The target was the human mitochondrial glycine cleavage system H protein, the lipoyl-bearing carrier of the system that degrades glycine. The site lay mainly on its β-strands, with adjoining loops and part of a helix, and mixed nonpolar side chains with glutamates.

Target sequence: SVRKFTEKHEWVTTENGIGTVGISNFAQEALGDVVYCSLPEVGTKLNKQDEFGALESVKAASELYSPLSGEVTEINEALAENPGLVNKSCYEDGWLIKMTLSNPSELDELMSEEAYEKYIKSIEE

The binder was an antibody Fv with the starting sequence: VH: QVQLVQSGAEVKKPGASVKVSCKAFGYTFSDYSYHWVRQAPGQGLEWVGWIYKDENITNYAQKFQGRVTMTRDTSISTAYMELSRLRSDDTAVYYCARFVASEIYLDIWGQGTMVTVSS VL: DIQMTQSPSSVSASVGDRVTIACRASESILNFLNWYQQRPGKAPQLLIYAASSLQSGVPSRFSGSGSGTDFTLTINSLQPEDFATYYCQQSKRPSVTFGGGTKLEIK

Predicted complex (target, then binder):
């Protein structure tokens, strides 16, 4: 389950046909300490690039976009009480949603970690 | 029984301040954030602000910036809203409401506190 | 701020009628919309969350629908206790905003 990235700073890993989605370290650092999460209901159908929720910190807000097409199977319930997990553990405990993959070939359209690192450097300049 | 009980009605003169209390019963107060919402007579609901459950982080509606302070005292399970430099158009019922982060709604509201500002 | 516009501002209807109330957001709020009922002299009470999910204890004659910017609250077979004002509220952002309200009067 290799981590793949979008231009909007979401990541996805896949295991057994289920994608786990979160935001990158670059994104959580830029956002600041998260105090509010809006996440979809389980069963929500998403197309690739659909907005599915939002994160808000004391200084900024960020809309969340689906990296893949599929159906939401799980949301991270811990974020209700501990939204700061997005900051402290963005690649592990700070995941956002889990979803099915209705079109697995969409993974080939996402950036590898190496490509994402190059992308980040290109927009910082 | 899970509830929010607010302090009693207040009559104030213009220029004064009012501090409304909102005490929680039947649950762990510090696990939740609290919103304050007001309603002028015959009018709709107007958001005043909220206080986040951690770090005493607050966010106020633009029109109240500089006049409102929201605080809490976890030792007595009570949230407070103080509004200063009162004027007649601050006459309203002021509600506190518990925010449920998992479902993103306001599930328990206090009974309301009428604040009347008149000369 | 996300502006919420409700229509109509008031409606008169008879017991047994079907009543529909509209709510429009100034930008997409996905399904992050709640409906509250406020009876005269009382605090608001949550009816519906996430656009269409009924809060525990709410009669099935209430339903909500919509997503994005356009939302509807429907009351089927109106009852006398439904005489109240109804508010929509966006929950996408913590800077909560309410619709202007719809007063339901029973003839």
């Amino acid at each position: 389950s290799v981590r793949k990235f979008t231009e909007k700073h979401e990541w996805v890993t896949t295991e057994n046909g289920i994608g786990t989605v979160g935001i990158s370290n670059f994104a959580q650092e830029a956002l600041g300490d998260v105090v509010y999460c809006s996440l979809p209901e389980v069963g929500t159908k998403l197309n690739k690039q659909d907005e599915f929720g939002a994160l808000e910190s004391v200084k900024a807000a960020s809309e969340l976009y689906s990296p893949l097409s599929g159906e939401v199977t799980e949301i991270n319930e811990a974020l209700a009480e501990n939204p700061g997990l997005v900051n402290k553990s963005c690649y592990e405990d700070g995941w956002l949603i889990k979803m099915t993959l209705s079109n697995p070939s969409e993974l080939d359209e996402l950036m590898s970690e190496e490509a994402y690192e190059k992308y980040i450097k290109s927009i910082e300049e | 029984q899970v509830q929010l009980v607010q302090s009693g009605a207040e009559v104030k003169k213009p220029g004064a301040s009012v501090k409304v209390s909102c005490k929680a019963f039947g649950y762990t107060f510090s696990d939740y954030s609290y919103h304050w919402v007001r309603q002028a007579p015959g009018q709709g609901l107007e958001w005043v602000g909220w206080i986040y459950k951690d770090e005493n982080i607050t966010n106020y509606a633009q029109k109240f910036q500089g006049r409102v302070t929201m605080t809490r005292d976890t030792s007595i399970s009570t949230a407070y809203m103080e509004l200063s430099r009162l004027r007649s158009d601050d006459t309203a019922v002021y509600y506190c409401a518990r925010f449920v982060a998992s479902e993103i709604y306001l599930d328990i509201w206090g009974q309301g506190t009428m604040v009347t500002v008149s000369s | 701020d996300i502006q919420m516009t409700q229509s109509p501002s008031s409606v008169s209807a008879s017991v047994g009628d079907r009543v529909t109330i509209a709510c429009r957001a100034s930008e997409s709020i996905l399904n992050f919309l709640n409906w509250y009922q406020q009876r005269p002299g009382k605090a608001p009470q949550l009816l519906i969350y996430a656009a269409s999910s009924l809060q525990s204890g709410v009669p099935s004659r209430f339903s909500g629908s919509g997503s994005g910017t356009d939302f509807t609250l429907t009351i089927n077979s109106l009852q006398p206790e439904d005489f109240a004002t109804y508010y929509c509220q966006q929950s996408k952002r913590p800077s909560v905003t309410f619709g202007g309200g719809t007063k339901l009067e029973i003839k």

All structures and binding outcomes described here were computed, and none was measured. Residues were numbered sequentially along each chain, without an antibody numbering scheme. Each step applied substitutions to the best design so far, called the incumbent.

In the starting model, heavy-chain F99 and light-chain P94 lay against target Y36, and light-chain F32 covered target S38, L39 and G53. Light-chain K92 and R93 formed salt bridges with target E51 and E63, respectively.

Step 1 introduced heavy-chain D31R and F99W with light-chain F32Y. Predicted binding was far worse than that of the starting design, which was retained. Both phenylalanines had rested on the target, whereas heavy-chain D31 only grazed target E81. The variant could not be placed reliably. The larger aromatics may have crowded the interface, but their effects were not separated.

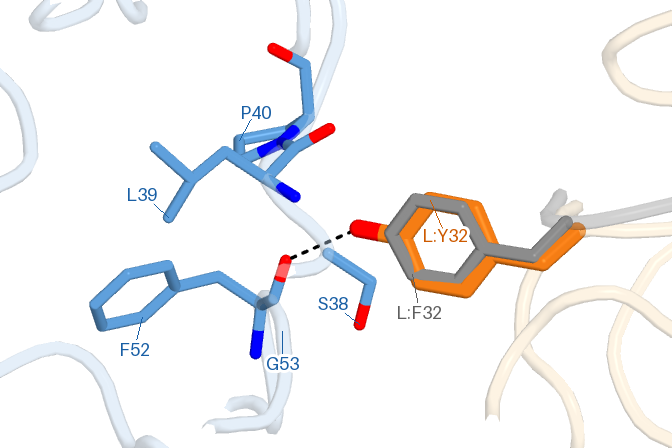
Light-chain F32Y, with the old side chain in gray, the new in orange, and target S38, L39, P40, F52 and G53 in blue. Each close-up shows one of several predicted models, with close polar atoms joined by dashes; only those that persist from model to model count as bonds in the text.

Step 2 combined heavy-chain A101K and I104Y with light-chain P94L. The mutant was expected to bind more avidly and became the incumbent. Where heavy-chain I104 had touched only target S38, the tyrosine lay along target Y36 to S38 and hydrogen-bonded to the backbone of target C37 and L39. Heavy-chain K101 added a hydrogen bond to the target A80 backbone and a salt bridge to target E81. Light-chain L94 stayed on target Y36 and, unlike proline, had a backbone NH, consistent with its new hydrogen bond to target E56. Together these gains apparently outweighed lost CDR-H2 contacts with target V35, V58 and E81.

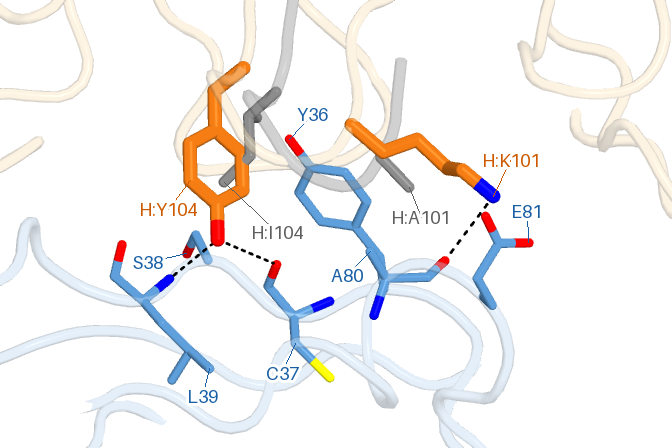
Heavy-chain I104Y and A101K with target Y36 to L39, A80 and E81.

Step 3 made heavy-chain D31S with light-chain I29V and S53K. This sequence bound more tightly in the prediction and was carried forward. Light-chain S53 had only brushed target E41 in the incumbent, but the longer, positive lysine formed a salt bridge with it, and light-chain N31 gained a hydrogen bond to the same glutamate. This seemed the likeliest cause, since contacts at the other substituted positions were unchanged.

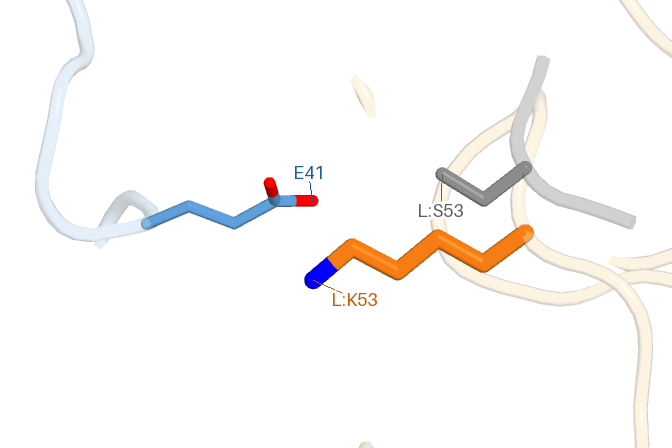
Light-chain S53K with target E41.

Step 4 introduced heavy-chain F99I with light-chain L30A and K92Y. Computed binding was far worse than that of the incumbent, and the set was discarded. No dependable complex emerged. The substitutions removed the ring on target Y36, the leucine against target E51 and F52, and the charge paired with target E51, any of which could have mattered.

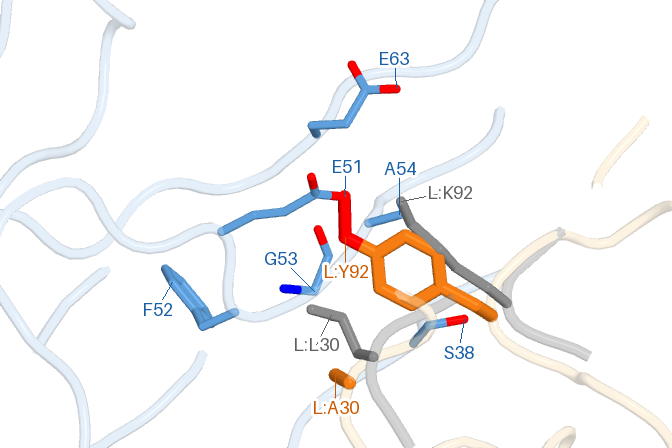
Light-chain K92Y and L30A with target S38, E51 to A54, and E63.

Step 5 combined heavy-chain K101L with light-chain F32E, S91V and K92Y. The mutant was expected to bind far less avidly and was rejected. Its position on the target was too uncertain to interpret. Replacing the ring on target S38 and L39 with a carboxylate, while removing the lysine beside target E51, plausibly suited this acidic surface poorly. Hydrogen bonds from heavy-chain K101 to target A80 and from light-chain S91 to target Y36 may also have been disturbed.

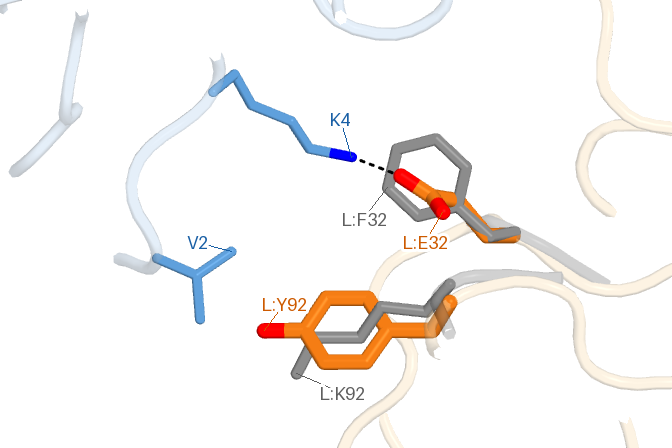
Light-chain K92Y and F32E, with the old binder superimposed on the new pose, beside target V2 and K4.

Step 6 tested the light-chain reversion L94P alone. The sequence bound with essentially unchanged tightness in the model, and leucine stayed. Proline gave up the backbone hydrogen bond to target E56 but lay against both that residue and target Y36, which heavy-chain W50 now also reached. The hydrogen bond therefore appeared dispensable.

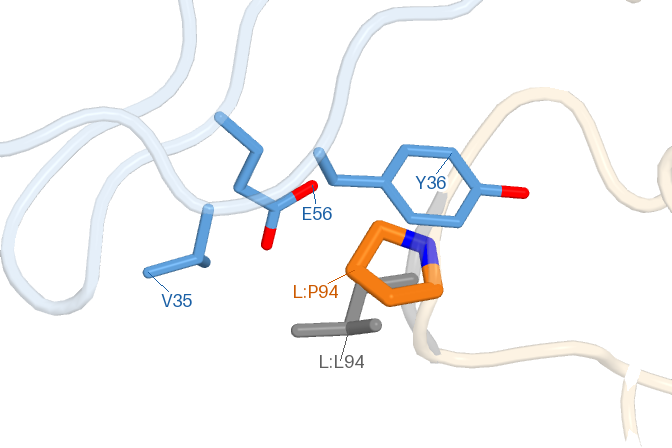
Light-chain L94P with target V35, Y36 and E56.

Step 7 made heavy-chain E103K. Predicted binding was slightly better than that of the incumbent, and the substitution was kept. Neither residue engaged the target consistently, and light-chain N31 lost its hydrogen bond to target E41, so the contacts did not explain the gain. Longer-range attraction to the acidic site was one possibility.

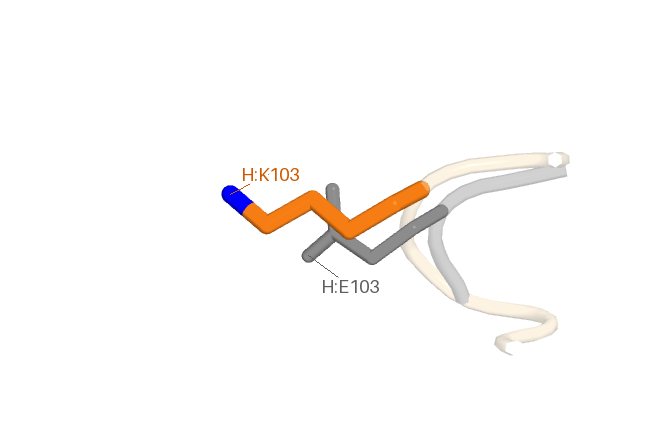
Heavy-chain E103K, with no target residue near enough to show.

Step 8 tested the heavy-chain reversion K101A. The mutant was expected to bind much as the incumbent did, and lysine remained. Alanine touched target A80 but lost the hydrogen bond to it and the salt bridge to target E81. New CDR-H2 contacts with target V35 and E81 may have compensated. Taken with step 6, this pointed to heavy-chain I104Y as the probable source of the gain in step 2.

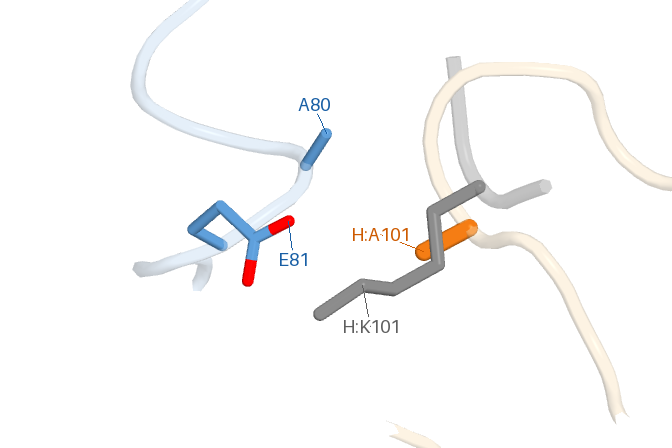
Heavy-chain K101A with target A80 and E81.

Step 9 introduced heavy-chain E55K. The sequence was modelled to bind with about the same tightness and was not adopted. Neither side chain held a target contact. Heavy-chain Y52 and K53 gained packing, but heavy-chain K101 lost its salt bridge to target E81 and heavy-chain D54 approached that like-charged residue, so the changes may have cancelled.

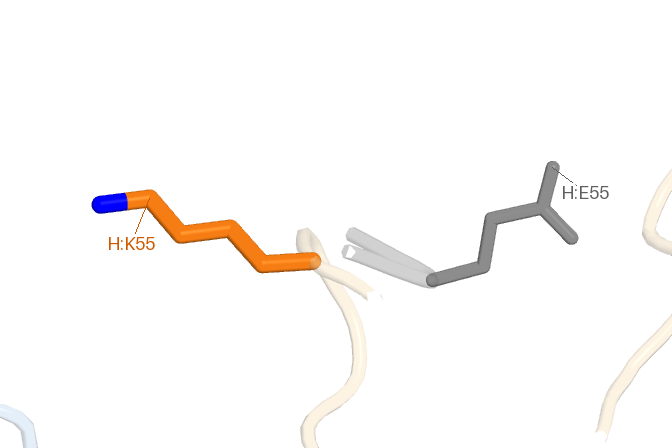
Heavy-chain E55K, with no target residue close enough to draw.

Step 10 combined heavy-chain K53P, K101A and Y104L with light-chain K53S. Predicted binding was worse than that of the incumbent, which stood. The salt bridges to target E81 and E41 disappeared. Heavy-chain L104 lay against target Y36 and S38 but, lacking a hydroxyl, could not reproduce the hydrogen bonds to the backbone of target C37 and L39. Extra packing elsewhere apparently did not offset these polar losses.

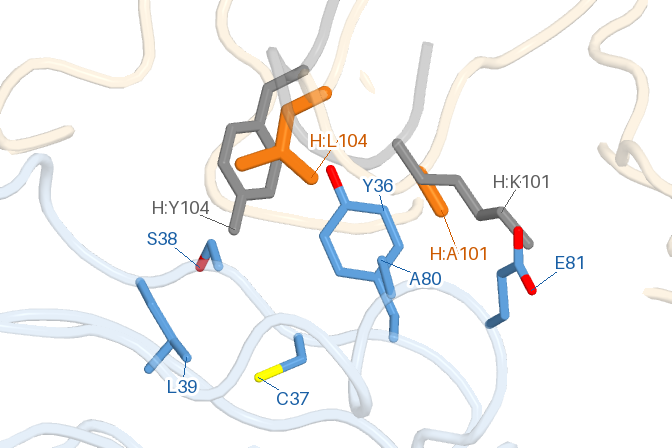
Heavy-chain Y104L and K101A with target Y36 to L39, A80 and E81.

Step 11 made heavy-chain S31D, K53P and K101A. The mutant was expected to bind about as avidly as the incumbent and was set aside. Neither lysine remained to pair with target E81, heavy-chain D31 merely skirted it, and heavy-chain Y104 lost its bond to target C37. Tolerance of these changes suggested that the decline in step 10 came from heavy-chain Y104L, light-chain K53S or both.

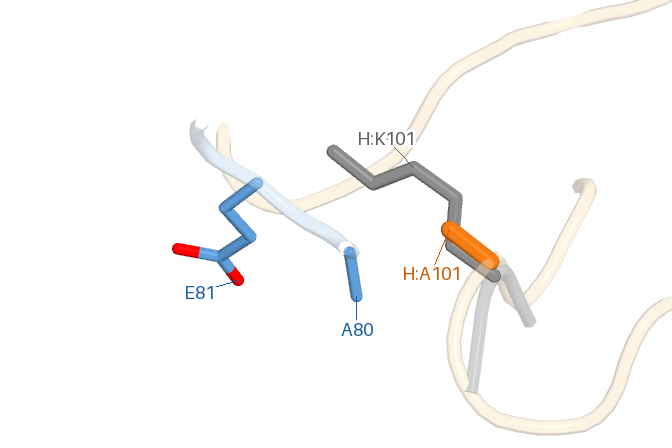
Heavy-chain K101A beside target A80 and E81.

Step 12 introduced heavy-chain S30T, Y52D and D54A with light-chain V96G. The sequence bound slightly more tightly in the prediction and became the incumbent. Heavy-chain Y52 had only grazed target E81 and P83, none of the new residues made a lasting contact, and heavy-chain K101 lost its salt bridge. The contacts left the small gain unexplained.

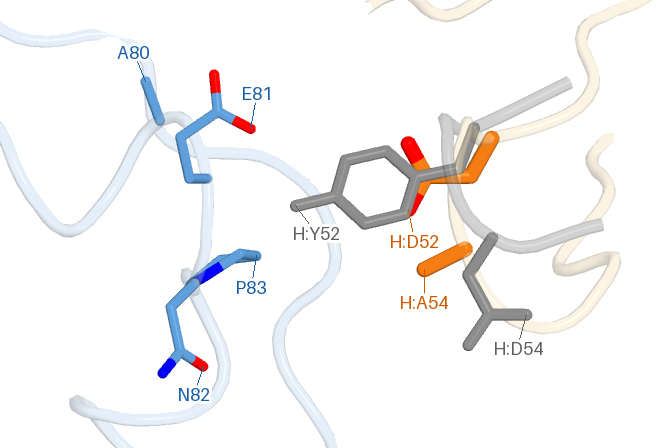
Heavy-chain Y52D and D54A with target A80 to P83.

Step 13 tested heavy-chain S33A. Computed binding was on par with that of the incumbent, and serine was retained. Neither small side chain engaged the target steadily, and the loss of contact between heavy-chain I57 and target V35 had no evident cost.

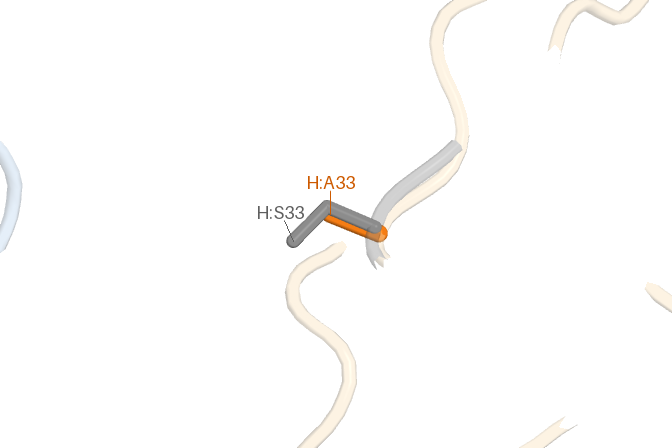
Heavy-chain S33A, with no target residue within drawing range.

Step 14 combined heavy-chain K101F with light-chain E27N and K92I. The mutant was expected to bind less avidly and was dropped. Light-chain I92 kept the backbone hydrogen bond to target S38 and the contact with target A54, but could not pair with target E51. Heavy-chain F101 scarcely reached target A80, while light-chain N27 removed a like charge near target E63. The lost salt bridge was a plausible cause, although a poor fit of the phenylalanine could not be excluded.

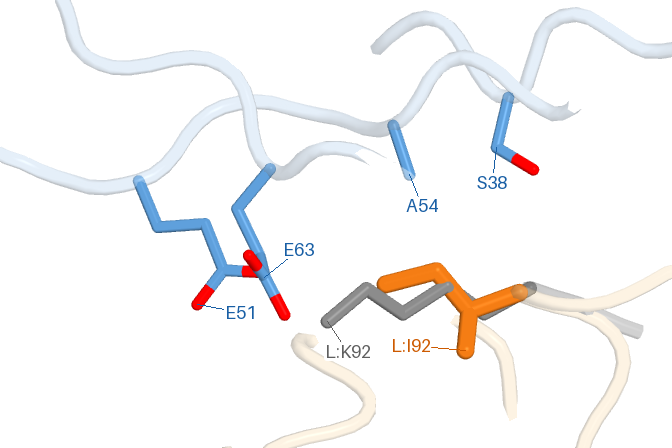
Light-chain K92I with target S38, E51, A54 and E63.

Step 15 made heavy-chain K53P and N56D with light-chain N31K. The sequence was modelled to bind more tightly and was carried forward. None of the new residues contacted the target consistently. Target E81 exchanged its salt bridge with heavy-chain K53 for one with heavy-chain K101, which lost its hydrogen bond to target A80. This exchange did not obviously account for the improvement.

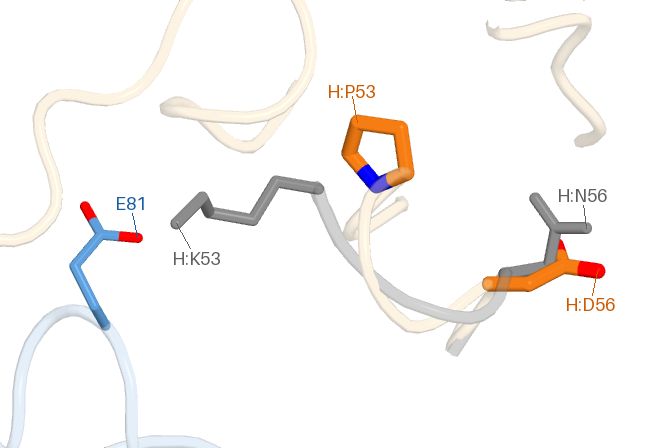
Heavy-chain K53P and N56D with target E81.

Step 16 introduced heavy-chain E55K and K101I with light-chain G96L. Predicted binding was on par with that of the incumbent, which was kept. Heavy-chain I101 stayed on target A80 without the salt bridge to target E81, whose backbone now accepted a hydrogen bond from heavy-chain K55. Light-chain L96 made no steady contact. A charge at heavy-chain position 101 again appeared optional.

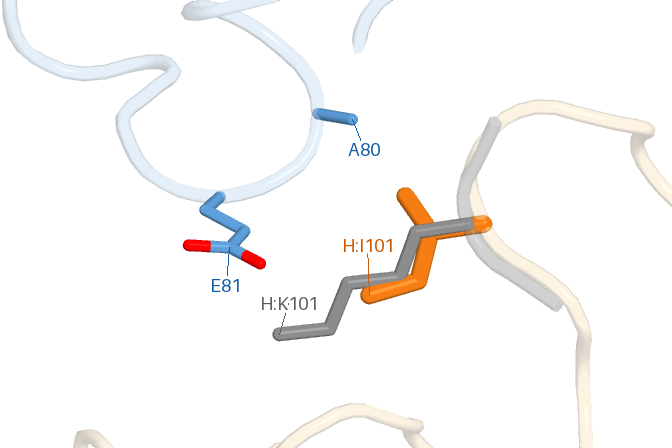
Heavy-chain K101I with target A80 and E81.

Step 17 combined heavy-chain K101A with light-chain L30I and K53S. The mutant was expected to bind less avidly and was rejected. Light-chain I30 met target E51 and F52 as leucine had, whereas light-chain S53 lost the salt bridge to target E41 and hardly reached it. Because heavy-chain K101A had been tolerated earlier, this loss, shared with step 10, was the likeliest explanation.

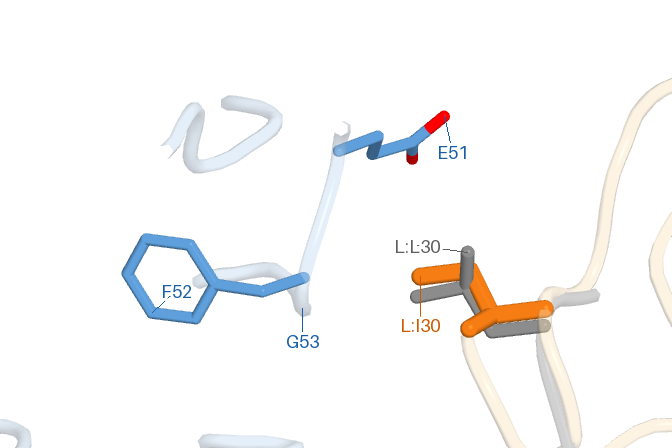
Light-chain L30I with target E51, F52 and G53.

Step 18 made heavy-chain K101A with light-chain V29I and L94R. The sequence bound far more loosely in the prediction and was discarded. Light-chain R94 preserved the leucine's contacts and added a salt bridge to target E56 and a hydrogen bond to the target V58 backbone. Heavy-chain A101 gave up a salt bridge that had seemed expendable, and light-chain I29 stayed clear of the target. The contacts did not explain so large a decline, though burying arginine beside target Y36 may have cost more than its new bonds returned.

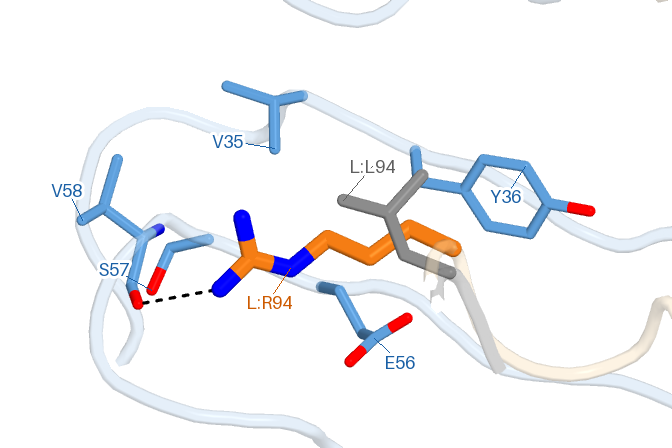
Light-chain L94R with target V35, Y36 and E56 to V58.

The best design overall came from step 15. It had a confidently modelled interface and was predicted to bind far better than the starting Fv.

Final sequence: VH: QVQLVQSGAEVKKPGASVKVSCKAFGYTFTSYSYHWVRQAPGQGLEWVGWIDPAEDITNYAQKFQGRVTMTRDTSISTAYMELSRLRSDDTAVYYCARFVKSKYYLDIWGQGTMVTVSS VL: DIQMTQSPSSVSASVGDRVTIACRASESVLKFLNWYQQRPGKAPQLLIYAASKLQSGVPSRFSGSGSGTDFTLTINSLQPEDFATYYCQQSKRLSGTFGGGTKLEIK

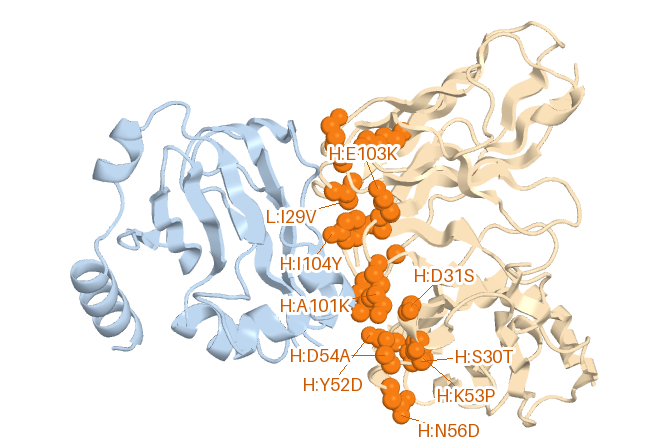
The final complex, with the target in pale blue, the binder in pale orange, and side chains that differ from the start as orange spheres.

Overall, the predictions favored aromatic side chains along target Y36 to L39: phenylalanines at heavy-chain 99 and light-chain 32, and a tyrosine at heavy-chain 104 able to hydrogen-bond to the target backbone. Around these they favored positive residues facing glutamates, with light-chain K53 on target E41 and light-chain K92 on target E51. Light-chain R93 paired with target E63 but was never varied. Nonpolar packing came from leucine at light-chain 30 and leucine or proline at light-chain 94, whereas salt bridges to target E81 seemed optional.

The predictions disfavored designs that replaced either phenylalanine, even with another aromatic, removed the lysine at light-chain 53 or 92, put leucine at heavy-chain 104, or put arginine at light-chain 94. Each of these substitutions was made alongside others, so its individual cost remained an inference.